Editing a nanobody against a desulfoferrodoxin domain protein

The target is the desulfoferrodoxin ferrous iron-binding domain-containing protein from Candidatus Portnoybacteria.

Target sequence, possibly a single domain: MLISFPENPEKLTAFEKMHIPAVWLLGSQIKVTVGEKPHLMMPNHFIEWIELYDGEECLARVELRPQQKAEFIVDIGGRVGYFKARALCSQHGLWQSGWR

Starting nanobody, numbered sequentially along the chain: QVQLVESGGGLVQAGGSLRLSCAVSGRLSSSYSVGWFRQAPGKEREFVATIRWSSGITLYADSVKGRFTISRDTAKNMVFLQMNSLKIEDTALYYCAVNDLSSGPLITSANYYDYWGQGTQVTVSS

The structures here are computed rather than measured, as is every verdict on whether an edit strengthens, weakens or preserves binding.

Is the predicted effect of S103W on affinity positive, negative or null?

Result: Negative, so the starting nanobody remains the current lead. S103, in the binder's CDR3 loop, only grazes target C58. With tryptophan there, the complex cannot be modelled confidently, perhaps because the large ring lacks room.

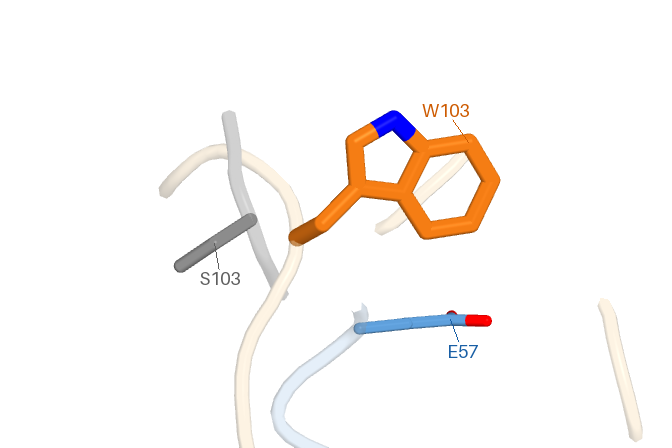
S103W laid onto the earlier pose near target E57, with the old side chain gray, the new one orange and target residues blue. These views use one predicted model apiece and draw its polar contacts as dashes; only those that persist from model to model count as bonds in the text.

Does predicted binding go down after N111R?

Result: No, it goes up, and this becomes the current lead. The CDR3 asparagine has no lasting target contact, while the longer, positive arginine forms a salt bridge with target E63. That attraction appears to outweigh the like charge of nearby target R61.

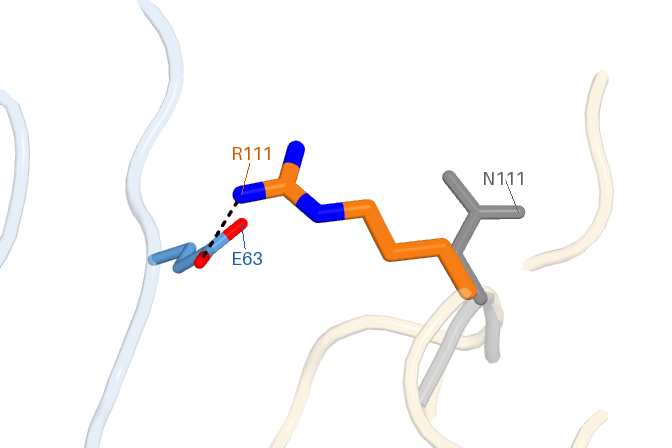
N111R with target E63.

Where does T58S+I107Y land relative to the current lead?

Result: Far above it in the predictions, and both edits are kept. In CDR2, serine preserves position 58's backbone hydrogen bond to target D75. In CDR3, tyrosine rests against target R61, which isoleucine only brushed. Binder P105 also gains contact with R61, binder I57 shifts from target L59 to R79, and binder R52 leaves both its salt bridge to target E57 and the like charge of R79. Aromatic rings pair well with arginine, but neither edit is tested alone.

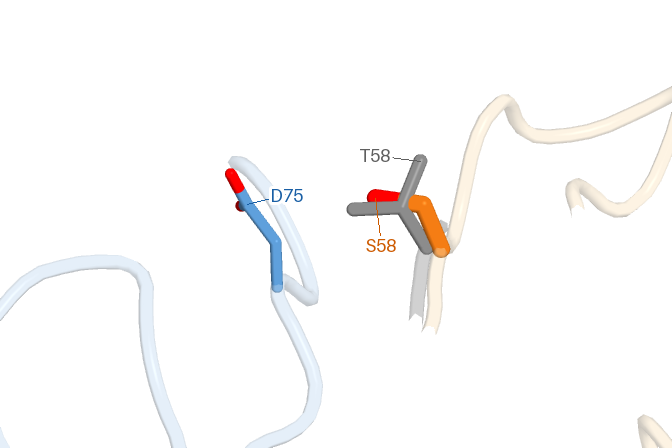
T58S with target D75.

Is G56T expected to raise affinity, lower it or leave it alone?

Result: Leave it about the same, so glycine stays. Either residue at this CDR2 position merely skims the target around D75. Binder R52 regains target E57 and binder P105 loses target R61, with no evident net benefit.

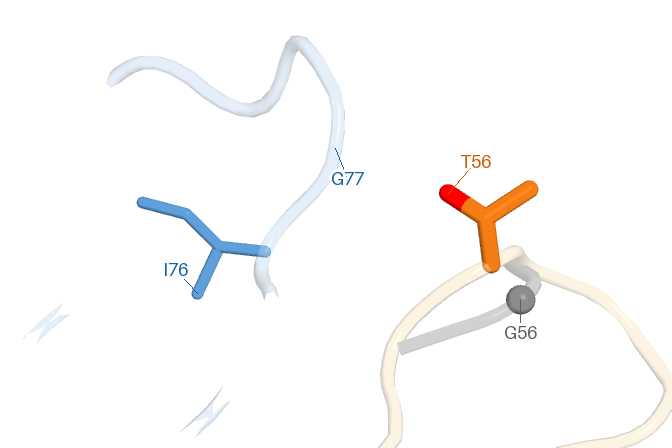
G56T with target I76 and G77.

After T108N, does modelled binding weaken?

Result: No, it strengthens, and N108 joins the current lead. Both residues lie against target V62 and hydrogen-bond to the backbone of target E63. Asparagine gives up a backbone bond to target R61, while binder Y112 gains packing against E63. This trade does not clearly explain the improvement.

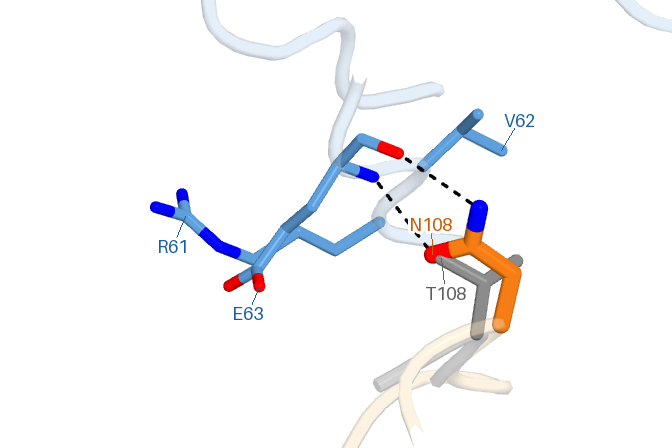
T108N with target R61, V62 and E63.

Where do the predictions place L106Q against the current lead?

Result: Far below it, and leucine stays. Glutamine keeps the backbone hydrogen bonds to target L59 and R61 and touches target L59 as well as A60, although binder P105 loses its contact with that leucine. The contacts hardly explain so large a drop. One possibility is that a polar amide is costly to shield from water here.

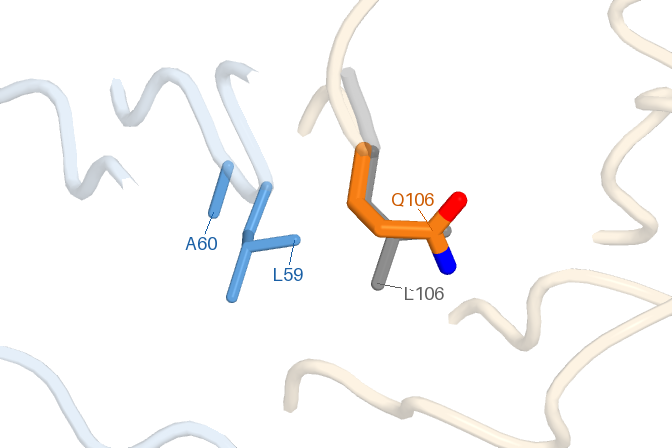
L106Q with target L59 and A60.

Is the computed effect of P105L+L106F positive, negative or null?

Result: Strongly negative, and neither edit is kept. In the current lead, P105 nestles against target C58 through R61, and L106 pairs its backbone with the same strand. The variant has no dependable pose. Both replacements are hydrophobic but larger, so crowding is plausible, and either could be responsible.

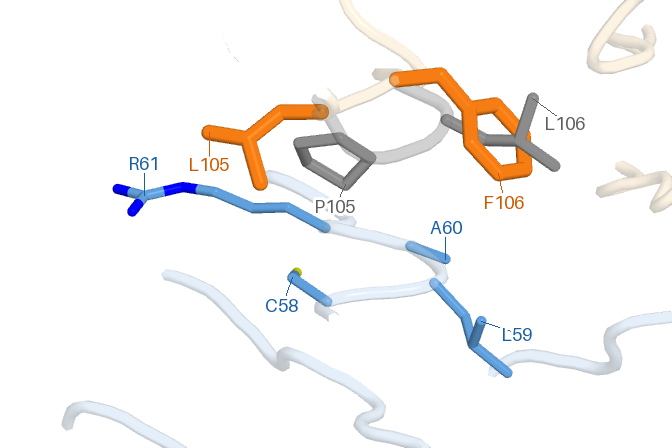
P105L+L106F with target C58, L59, A60 and R61.

Does Y112H reduce predicted binding?

Result: No, it stays about level, and tyrosine is retained. Histidine keeps this CDR3 position's hydrogen bond to target E63 but loses the packing against it. Binder S109 adds its own hydrogen bond to E63, which may compensate.

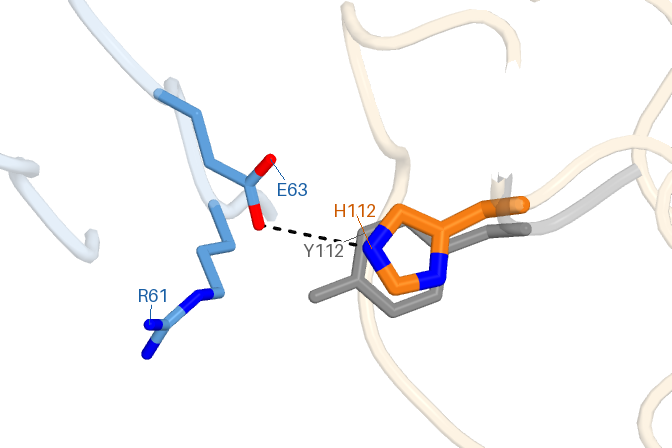
Y112H with target R61 and E63.

How does L106M+N108Y rank beside the current lead?

Result: Far below it in predicted binding, so both edits are dropped. Methionine holds the backbone bonds but loses leucine's contact with target A60. Tyrosine spreads across target V62, L64 and F72, and exchanges the hydrogen bond to target E63 for a backbone bond to R61. The wider contact does not rescue the pair, and the blame cannot be divided.

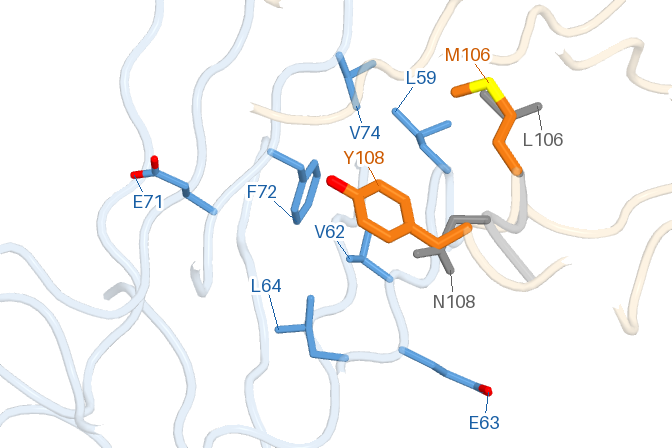
L106M+N108Y with target residues including L59, V62, L64 and F72.

Is P105F+N108S predicted to help, hurt or make no difference?

Result: It hurts badly, and the current lead stands. No reliable pose emerges to compare with proline's contacts along target C58 to R61 or asparagine's at V62 and E63. Bulk at binder position 105 is again a suspect, though this round cannot isolate it.

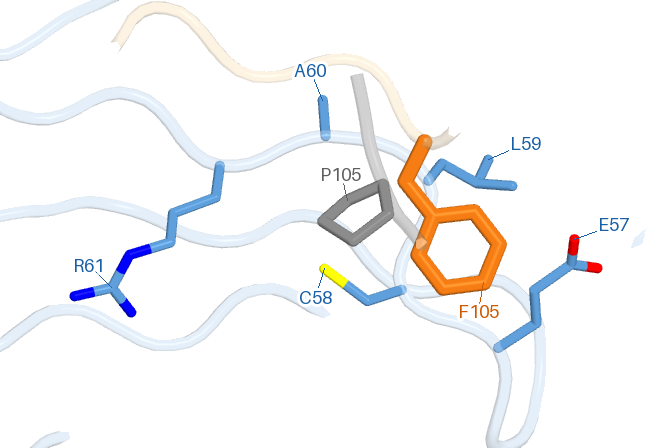
P105F with target E57 through R61.

Does computed binding fall with S103G?

Result: No, it holds roughly steady, and serine stays. Neither residue keeps a consistent contact with the target. Removing this side chain seems harmless, whereas the much larger tryptophan was not tolerated in the starting design.

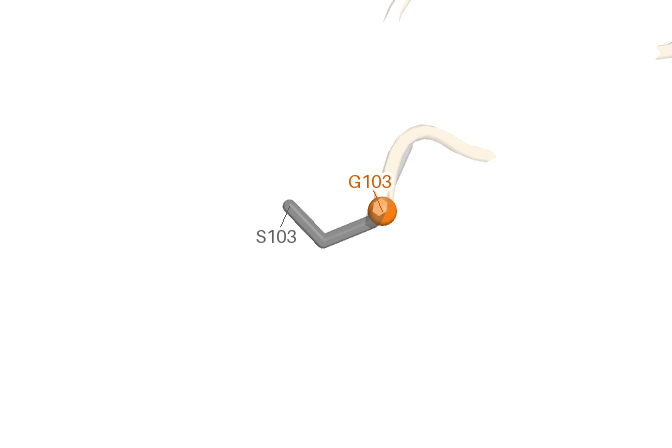
S103G, with no target residue close enough to draw.

Where does the binder's L59Y variant land against the current lead?

Result: Below it in the predictions, so leucine stays. This CDR2 leucine sits against target V62 and F72. Tyrosine adds target A60 and V74 and a hydrogen bond to the backbone of R61, while binder Y112 loses its packing on target E63. The added contacts do not explain the decline, though the larger, more polar ring may fit this hydrophobic patch less comfortably.

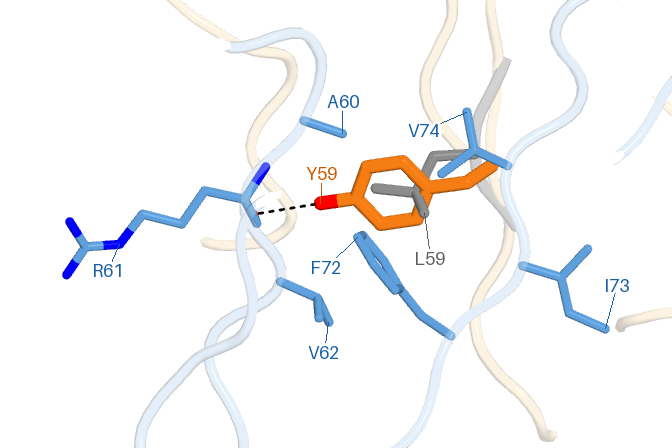
Binder L59Y with target A60 to V62 and F72 to V74.

Is the modelled effect of Y112M on affinity positive, negative or null?

Result: Essentially null, and the edit is not kept. Methionine loses both the hydrogen bond and the packing that tyrosine makes with target E63. Binder S109 again bonds to E63, which may be why tyrosine seems dispensable.

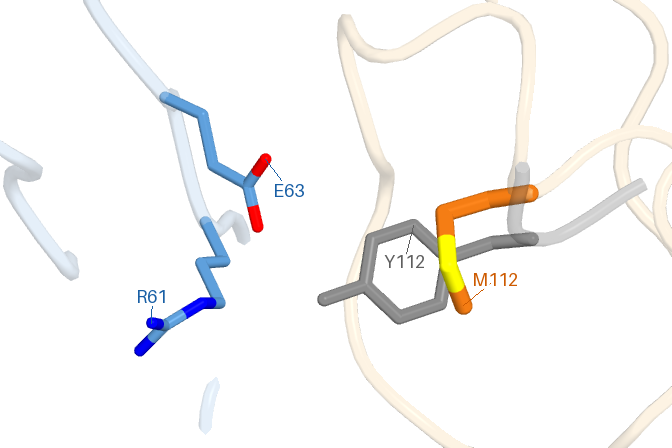
Y112M with target R61 and E63.

After N108S, is binding expected to drop?

Result: No, it stays about level, and asparagine remains. Serine keeps the contacts with target V62 and E63 and restores the backbone bond to target R61. Since N108S is harmless alone, P105F is the likely cause of their joint failure.

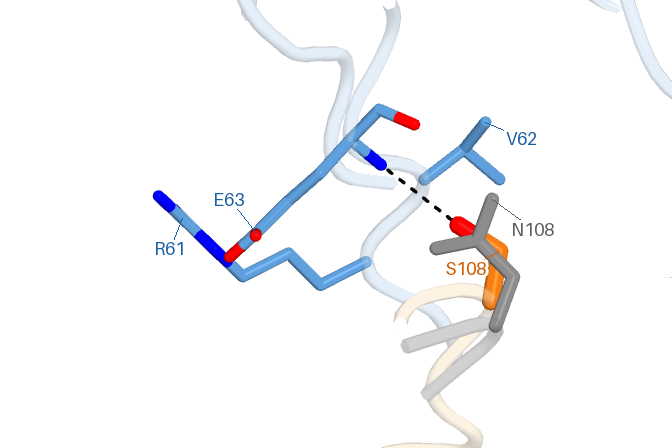
N108S with target R61, V62 and E63.

Where does S58D+Y107F stand relative to the current lead?

Result: Far below it in computed binding, and both edits are discarded. The variant has no trustworthy pose. Aspartate could be repelled by target D75, whose backbone binder S58 bonds to, while phenylalanine removes the hydroxyl from the ring lying on target R61. Either change, or both, could matter.

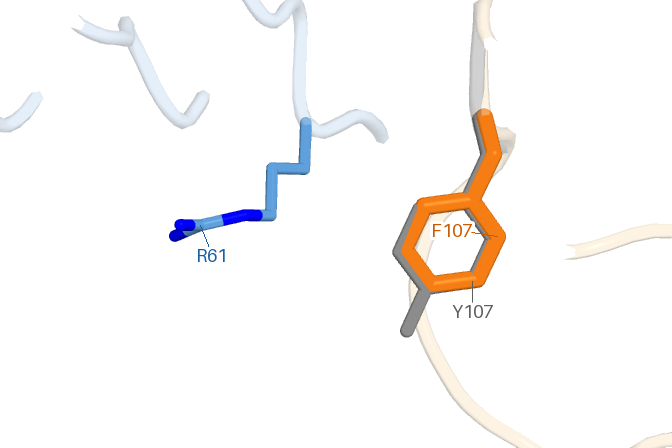
Y107F laid onto the earlier pose beside target R61.

Is the predicted effect of the reversal R111N positive, negative or null?

Result: About null, so arginine stays. The salt bridge to target E63 disappears with little apparent cost. This tempers the earlier gain from arginine, which may matter less now that other positions have changed.

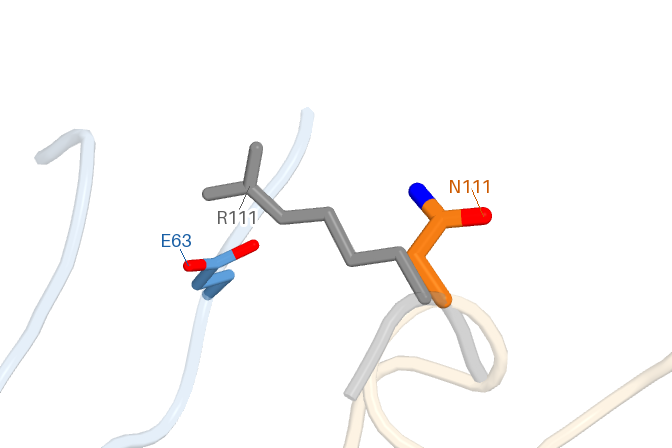
R111N with target E63.

Does S109K lower modelled binding?

Result: No, it is roughly unchanged, and serine is retained. Serine only brushes target E63, whereas lysine lies against it but also approaches positive target R65. The added contact and the repulsion may cancel.

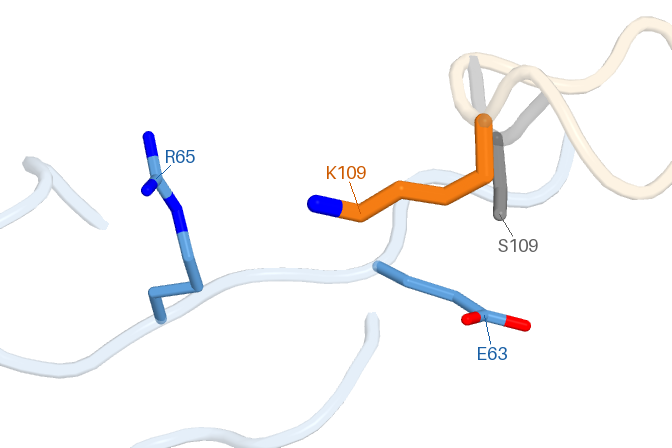
S109K with target E63 and R65.

How does L106Q+Y112N compare with the current lead?

Result: It is predicted to fall far below, and neither edit is kept. Glutamine again preserves the backbone bonds to target L59 and R61, while asparagine at 112 lets go of target E63. L106Q alone caused a large drop and other edits at 112 were tolerated, so glutamine is the likelier cause.

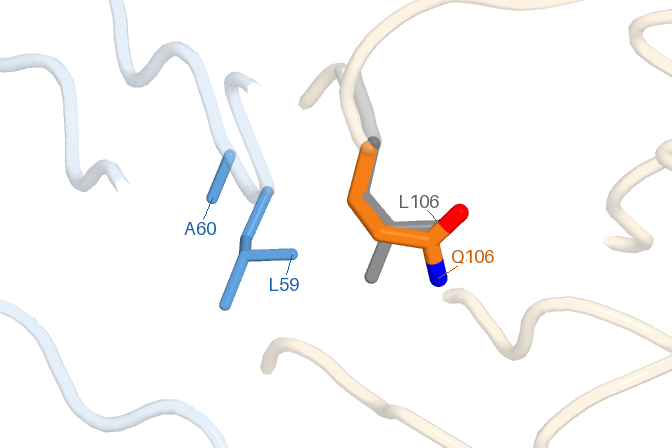
L106Q with target L59 and A60.

Is the computed effect of P105V on affinity positive, negative or null?

Result: Positive, and valine enters the current lead. It touches target C58 and A60, giving up proline's contacts with target L59 and R61. Binder R52 recovers its salt bridge to target E57 and its hydrogen bond to the C58 backbone, despite nearing target R79. A compact hydrophobic residue without proline's ring may let the loops settle more favorably.

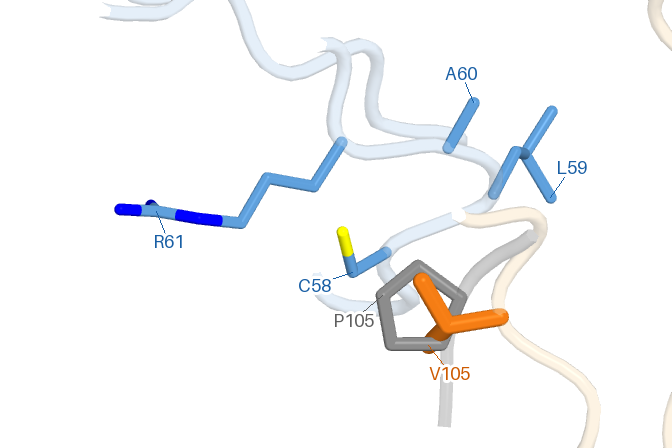
P105V with target C58, L59, A60 and R61.

The best design overall carries T58S+P105V+I107Y+T108N+N111R. It is predicted to bind far better than the start, and its interface is modelled with confidence.

Final sequence: QVQLVESGGGLVQAGGSLRLSCAVSGRLSSSYSVGWFRQAPGKEREFVATIRWSSGISLYADSVKGRFTISRDTAKNMVFLQMNSLKIEDTALYYCAVNDLSSGVLYNSARYYDYWGQGTQVTVSS

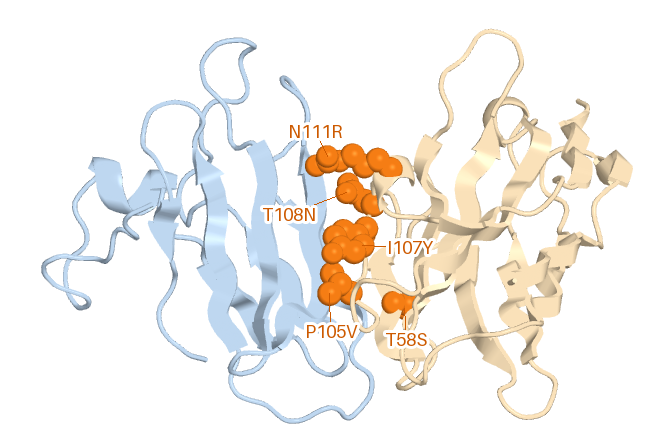
The final complex, with the target pale blue, the binder pale orange and side chains that differ from the start as orange spheres.

The predictions favor a binder whose CDR3 runs along the target strand from E57 to E63. Binder L106 pairs with that strand through its backbone, yet its side chain matters too, since every variant replacing it fares far worse. Around it, the favored choices are compact valine at 105, a small polar residue at 108 (asparagine or serine, with threonine behind asparagine), and tyrosine at 107 against target R61, a gain seen only together with serine at 58.

In CDR2, the favored design uses R52 to reach target E57, S58 to pair with the backbone of target D75, and aliphatic I57 and L59 to cover a hydrophobic target surface that includes V62, F72 and I76. Binder R111 and Y112 engage target E63, but each can be replaced at little predicted cost in the later designs.

The predictions disfavor tryptophan at binder position 103, glutamine at 106, tyrosine at 59 and probably phenylalanine at 105. Leucine at 105, phenylalanine or methionine at 106, phenylalanine at 107, tyrosine at 108 and aspartate at 58 fail only in pairs, having never been tried alone. On this surface, a side chain's fit appears to count for more than how many target residues it touches.